Substitutions in a minibinder against a phosphate ABC transporter ATP-binding protein

The target was the ATP-binding protein of a phosphate ABC transporter from Planctomycetota, or possibly one domain of it. The site spanned helices, a strand and loops, with a mix of aromatic, aliphatic and charged side chains.

Target sequence: MCTVPDLTVEAGERVVIVGDNGAGKTTLLRVVVGLERDYDGVCRVDAVWRDIAFVHQHPFLFRGTVLSNVTYGLCARRVSRNTARKQALYWLDRLGVARLADANSQTLSGGERRRVALARALAVDPALLVLDEPLADMDDQGAEAARTVLAELSRATIMIASPTQPPEGLATRVYRLANAAFEKEHSK

Starting minibinder, 85 residues: SNDGKIVDAVPLPVFLIIMHLSPFLPEELLDEVDKIRKKGRVTVKEIKKLLRKILDYLADNGFELDNASEDQVIEMFEKFIEENN

Modelled complex:
């Protein structure tokens, strides 16, 4: 159980929730996406649930190519195959993994899996992007690519759970969640 | 069995499964997830039915989880069963 002070996230913000495991970060993310209802208070999210994309720190992938993994959501939403492929390749390139497009998903490192999963989430153009430890196990180049992409998104509102302080420039606001309370807000 | 047990929130393991799969799902299934979200109380049976629907959709469309992902789903489902005994 944790207590969250009043928190308002404006459209287009990049909010990072910093805290140790067990501080309540995952519970907060469940409340935001509407899958946790056992709380006191009010939680209002303007985005409809189907416009929310979530990337867990250990993302699921399907057997098959990296490219197919990134196109699945667009194809399920009836985007043409050619358009879906172009969008998938764009995001794979932005995240530094385009050369892996034809690779089998089972050969990927943990950092590569995270970048593929992030590309997949970005490809569906979500209104709210919820990321659980998105930079973990990435080398410096991968983490910088991800940071740059996230900082440049113009439409999406982004919520990130992180055990450590985010890289400079990533967050518009930082909250630290410790023992069921925010301790201090940090912003750019 | 605990299929009739009522829970006030989607248990954490089920939440993780649903959220991992959400980028793959068509709007129709996402709307069904939304219906479960809007109910204040749901049974274990309703949650299992939703998961079966999602997994059936993936199988019908030729999606097969890679080995690491299958192991995660099995672990998450086992936690769900333990928490609801």
């Amino acid at each position: 159980m944790c207590t969250v002070p009043d928190l308002t996230v404006e459209a287009g913000e990049r909010v990072v929730i910093v805290g140790d495991n067990g501080a309540g970060k995952t519970t907060l993310l469940r409340v935001v996406v509407g899958l946790e209802r056992d709380y006191d208070g009010v939680c209002r999210v303007d985005a409809v649930w189907r416009d929310i994309a979530f990337v867990h720190q250990h993302p699921f992938l399907f057997r098959g190519t990296v490219l197919s993994n990134v196109t699945y959501g667009l194809c399920a939403r009836r985007v043409s195959r050619n358009t879906a492929r172009k969008q998938a390749l764009y995001w794979l390139d932005r995240l530094g993994v385009a050369r892996l497009a034809d690779a089998n998903s089972q050969t990927l490192s943990g950092g590569e899996r995270r970048r593929v999963a992030l590309a997949r989430a970005l490809a569906v153009d979500p209104a709210l992007l919820v990321l659980d430890e998105p930079l973990a196990d990435m080398d410096d180049q991968g983490a910088e690519a991800a940071r740059t992409v996230l900082a440049e998104l113009s439409r999406a509102t982004i919520m990130i759970a992180s055990p450590t302080q985010p890289p400079e420039g990533l967050a518009t606001r930082v909250y630290r969640l410790a023992n069921a309370a925010f301790e201090k807000e940090h912003s750019k | 069995s605990n299929d009739g047990k009522i829970v006030d929130a989607v248990p954490l393991p089920v939440f993780l499964i649903i959220m991992h799969l959400s980028p793959f799902l068509p709007e129709e299934l996402l709307d069904e997830v939304d219906k479960i979200r809007k109910k204040g109380r749901v049974t274990v049976k309703e949650i299992k039915k939703l998961l079966r629907k999602i997994l059936d959709y993936l199988a019908d469309n030729g999606f097969e989880l890679d080995n690491a992902s299958e192991d995660q789903v099995i672990e998450m489902f086992e936690k769900f069963i333990e928490e609801n005994n």

All structures and binding outcomes here were predicted by computation, and none was measured. A script chose the substitutions and applied them to the running best, initially the starting design, for which no reliable placement on the target was found.

The first variant combined L12W in the binder's first helix with F24M in a loop. Neither original residue had assignable contacts. Predicted engagement of the target by L12W+F24M persisted about unchanged. The placement remained uncertain, and the starting design was kept.

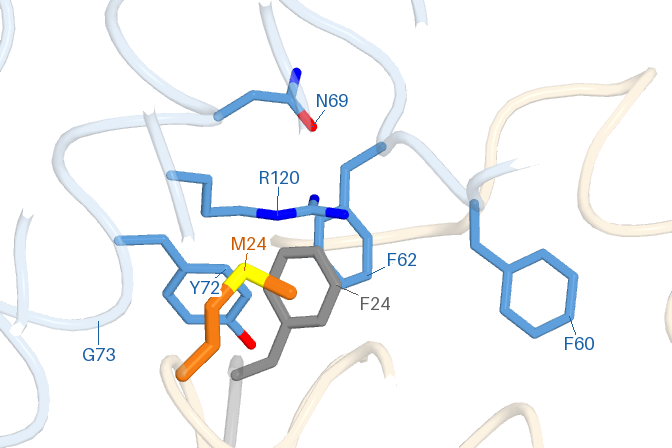
Binder F24M near target F60, F62, Y72 and R120, with the old side chain gray, the new one orange and target residues blue. Each close-up shows one of several predicted models, with close polar atoms joined by dashes; only those that persist from model to model count as bonds in the text.

R37M+S69T removed a positive charge from the binder's second helix and added a methyl group to a loop serine, both without known partners. Under this pair, predicted affinity moved downward. No dependable complex emerged to explain why.

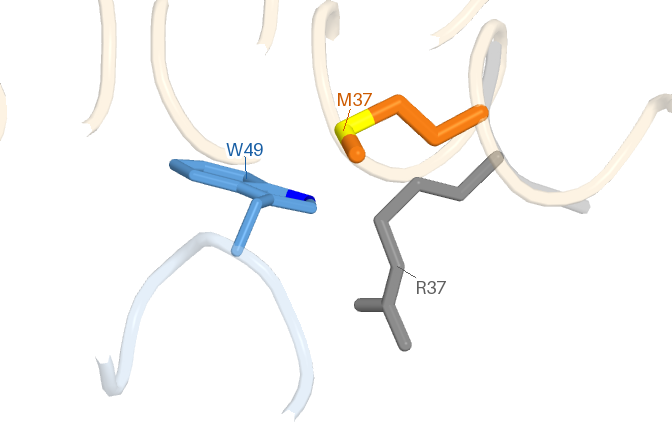
Binder R37M near target W49, with the old binder laid onto the new pose.

L25I moved the branch point of a binder loop side chain whose contacts were also unknown. Predicted binding went down with L25I. The binder still lacked a settled position, so the cause stayed open.

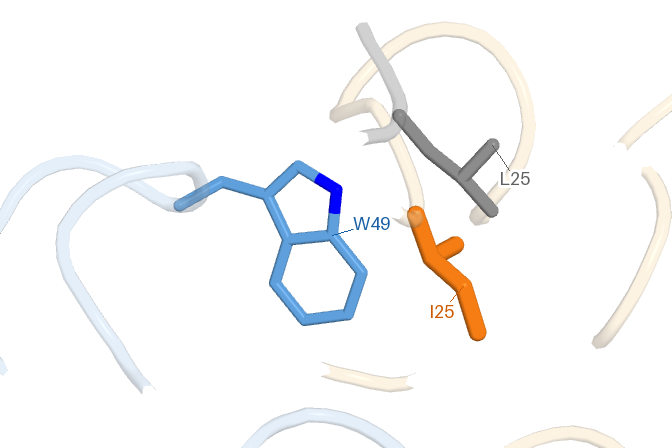
Binder L25I near target W49, with the old binder superimposed on the new pose.

P23A+L58K replaced a loop proline and a third-helix leucine of the still unplaced binder. The pair left the modelled hold on the target looser than that of the running best. There were no trustworthy contacts to tie the loss to either substitution.

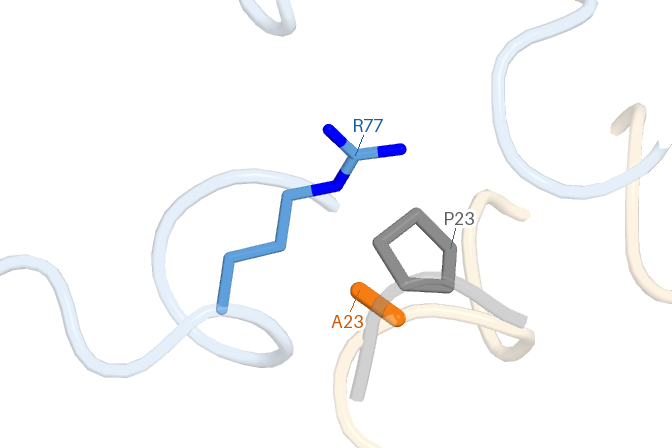
Binder P23A near target R77, with the old binder overlaid on the new pose.

P26I+F63I put isoleucine at two binder loop positions, again with no established partners. With these in place, the target was predicted to be engaged worse than by the running best. The geometry was too uncertain to interpret, and the starting design stayed.

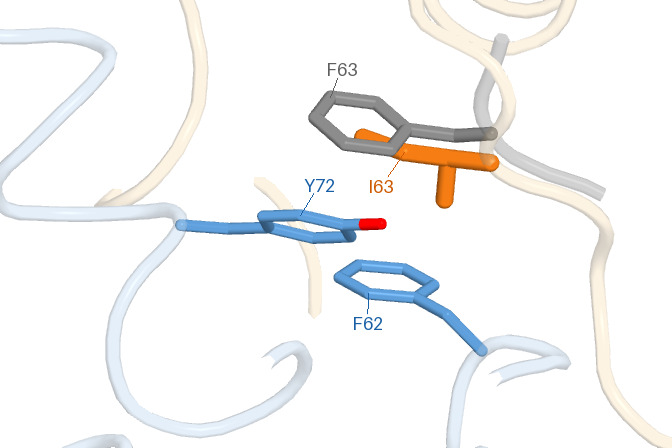
Binder F63I beside target F62 and Y72.

H20D+L65F introduced an acid and an aromatic ring in binder loops, where the old histidine and leucine had no defined contacts. Predicted engagement by this variant intensified greatly, and it became the running best. The binder now had a credible pose, with its D20 forming a salt bridge to target R120 and its F65 lying against target F60 and F62. A charge pair and an aromatic cluster plausibly fixed the orientation, although this variant could not divide the credit.

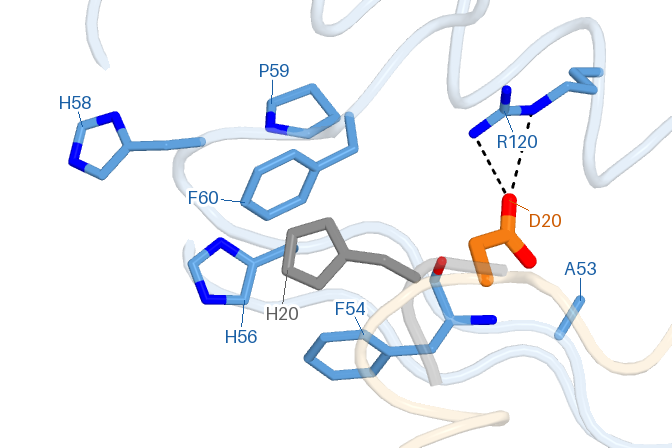
Binder H20D among target F54, H56, F60 and R120.

F65R+A68V changed the binder ring that rested on target F60 and F62, along with a loop alanine that only grazed target F60. Under these substitutions, computed affinity moved sharply downward. The binder could no longer be placed reliably. Swapping a ring for a charge at a hydrophobic patch was the likely cause, but A68V may have contributed.

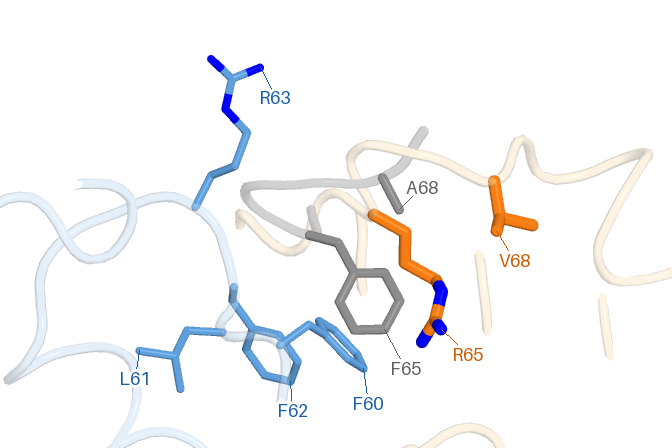
Binder F65R+A68V beside target F60, L61, F62 and R63.

In F24W+R37K, the old binder F24 had contacted target Y72, G73 and R120, with a backbone hydrogen bond to that tyrosine, while binder R37 had just brushed target W49. Predicted binding went far down. Binder W24 kept target Y72 and R120 but lost G73 and the hydrogen bond. Binder K37 bonded to the backbone of target V33 and touched G34 and L35 beside it. The pose shifted: binder S22 gained a backbone hydrogen bond to target R77, while binder D66 and N67 lost target Q106 and F60, respectively. The larger ring may have displaced the binder, though its effect was not isolated.

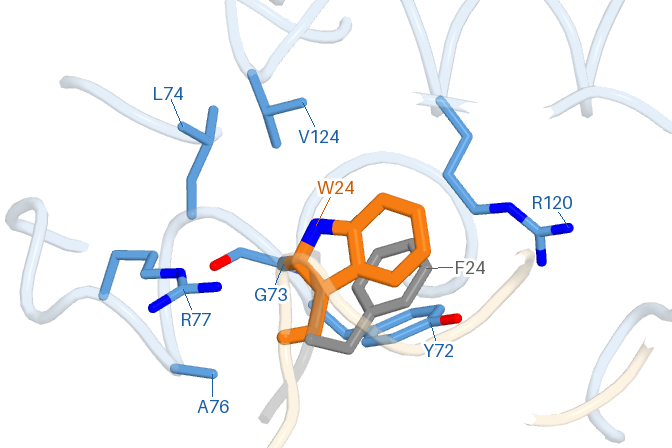
Binder F24W among target Y72, G73, R77 and R120.

L30F enlarged a residue of the binder's second helix that sat against target W49 and R50. It left the predicted hold about as it was, and was not kept. The ring had the same partners, but binder D31 and D34 lost their salt bridges to target R50. Binder L25 gained contact with target W49 and a backbone hydrogen bond to target R50, which perhaps offset the loss.

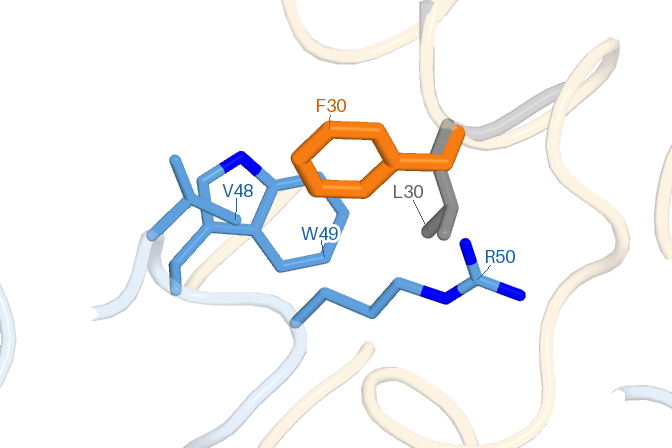
Binder L30F beside target V48, W49 and R50.

E83F replaced a glutamate in the binder's fourth helix that had no lasting contact with the target. With E83F in place, the target was engaged in the model about as well as by the running best, which was retained. The phenylalanine found no steady partner either, suggesting that the position lay outside the working interface.

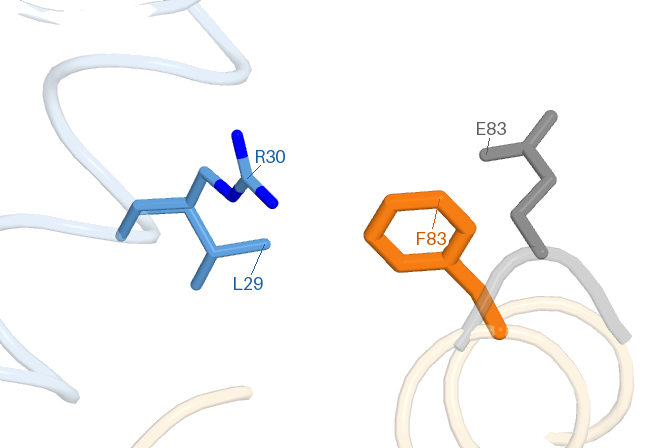
Binder E83F with target L29 and R30.

V14Y+F24W altered binder V14, which met target R30 and V33 from the first helix, and binder F24, the partner of target Y72, G73 and R120. Predicted engagement by this variant waned. Binder Y14 lay on target V33, G34 and L35, while binder W24 touched target F62, N69, Y72 and R120. Both tryptophan variants had thus lost target G73 and the backbone hydrogen bond to target Y72. This suggested that an indole was too bulky here, although each carried a second substitution.

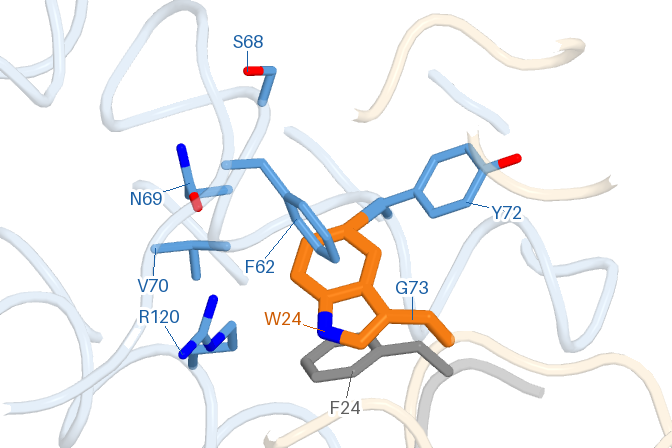
Binder F24W among target F62, N69, Y72, G73 and R120.

P23F+F63I changed two binder loop residues. The proline had only skimmed target I52, A53, G73, A76, R77 and V124, and the phenylalanine had rested on target F62 and Y72. Under this pair, predicted affinity moved upward, giving a new running best. Binder F23 nestled against target D51, I52, A53, R77, V124 and P126, while binder I63 kept its predecessor's partners. The new ring probably filled a hollow that proline could scarcely reach, but this variant alone could not separate the substitutions.

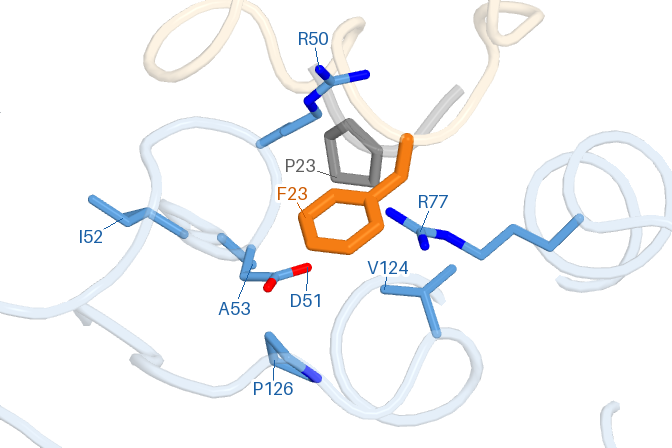
Binder P23F among target D51, I52, A53, R77, V124 and P126.

L30F was then applied to the new running best, where binder L30 again lay on target W49 and R50. Modelled binding went down steeply. The ring kept those partners, and binder D31 and D34 again lost their salt bridges to target R50. This time binder L25 gained nothing, which may explain why a previously tolerated substitution became costly.

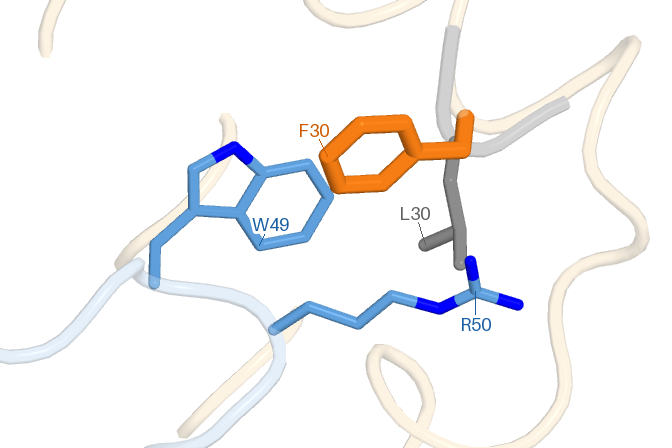
Binder L30F beside target W49 and R50.

F23P restored the binder's proline, removing the ring that contacted target D51, I52, A53, R77, V124 and P126. It left the predicted hold looser than that of the running best. The proline made only a backbone hydrogen bond to target R77, and binder D34 gained contact with target W49. Because binder I63 stayed in place, this reversal isolated a benefit of binder F23, most likely from filling the hollow.

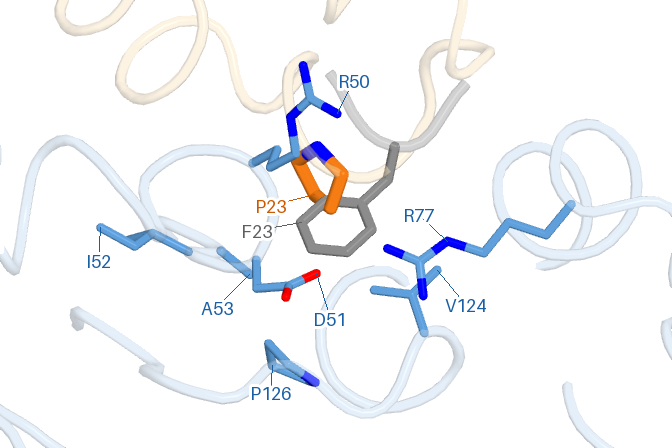
Binder F23P among target I52, A53, R77, V124 and P126.

P11L replaced a proline in the binder's first helix that had no consistent target partner. With P11L in place, the target was predicted to be engaged better than by the running best, and the substitution was carried forward. Binder L11 leaned on target R30, and binder N84 gained contact with target T26. Leucine may have covered the nonpolar stem of the arginine, and removing proline may also have steadied the helix.

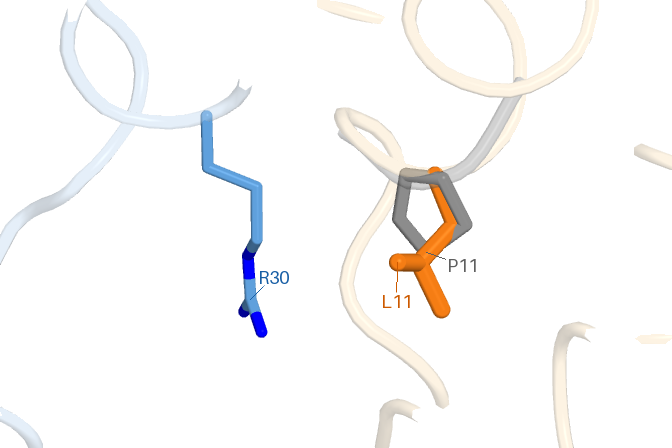
Binder P11L beside target R30, with the old binder laid onto the new pose.

V10E put an acid at the neighboring binder position, where valine had touched target R30, V33 and L35. Computed engagement persisted essentially unchanged, and valine was retained. Binder E10 formed a salt bridge with target R37 in place of the old packing, apparently an even trade.

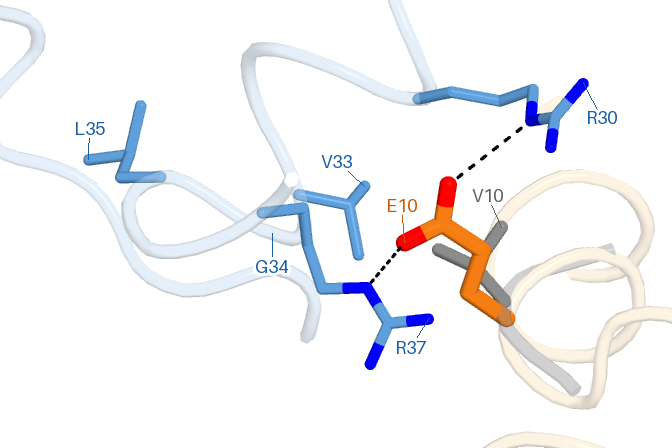
Binder V10E near target R30, V33, L35 and R37.

R37W replaced the binder's second-helix arginine, which at this stage lay against target L35. Under R37W, predicted affinity hardly moved, and the running best stood. The tryptophan contacted target V33, E36, R37 and W49 and made a backbone hydrogen bond to target R37, while binder I63 lost target Y72. That distant loss may have cancelled the local gain.

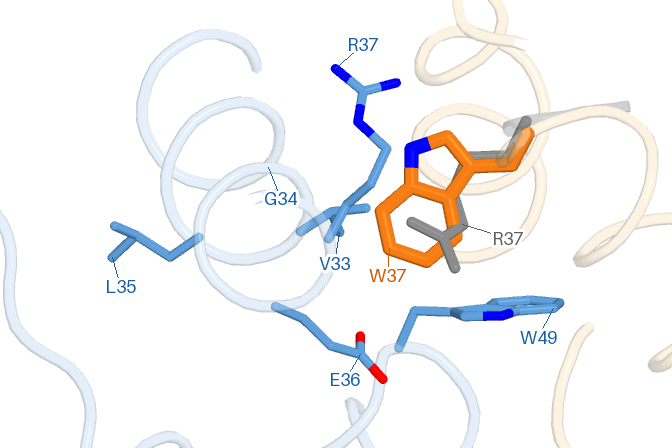
Binder R37W among target V33, E36, R37 and W49.

S22V exchanged a binder loop serine that touched target W49 for a small hydrophobic residue. It left the modelled hold tighter, and the variant became the running best. Binder V22 contacted target W49 and R50, although binder L16 lost target W49 and binder N84 lost target T26. Valine probably suited the indole face and the arginine stem better than a hydroxyl had.

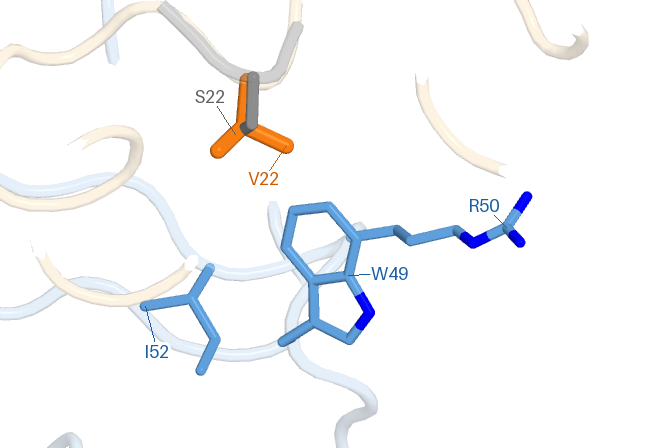
Binder S22V beside target W49, R50 and I52.

The best design overall carried P11L+H20D+S22V+P23F+F63I+L65F. It was predicted to bind far better than the start, with a confidently modelled interface.

Final sequence: SNDGKIVDAVLLPVFLIIMDLVFFLPEELLDEVDKIRKKGRVTVKEIKKLLRKILDYLADNGIEFDNASEDQVIEMFEKFIEENN

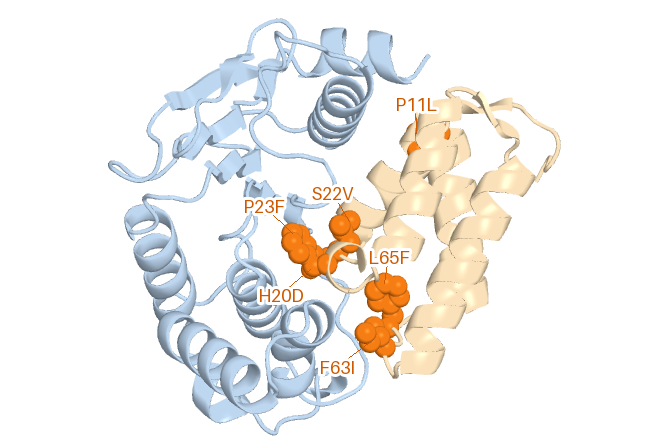
The whole final complex, with the target pale blue, the binder pale orange and side chains that differ from the start as orange spheres.

Against this target, the predictions favored fitted hydrophobic side chains, with acids facing the target's arginines. The pose first appeared with the pairing of an acid at binder position 20, opposite target R120, and a phenyl ring at binder position 65, on target F60 and F62. Further gains came with phenylalanine at binder position 23, among target I52, A53, V124 and P126, and aliphatic residues at binder positions 22 and 11, against target W49 and R30, respectively.

The final model also placed binder F24 and I63 on target F62 and Y72, and the binder's first helix along target L29, V33 and W49. Binder D31 and D34 paired with target R50, and binder D8, E64 and D66 with target R30, R63 and R113, respectively, although none of these acids was varied.

The predictions disfavored variants with arginine at binder position 65 or tryptophan at 24, each tested only alongside another substitution. Phenylalanine at binder position 30 cost the salt bridges to target R50 and was at best neutral. Large rings at binder positions 37 and 83 brought no predicted gain, so added bulk appeared useful only where the target had room for it and existing contacts largely survived.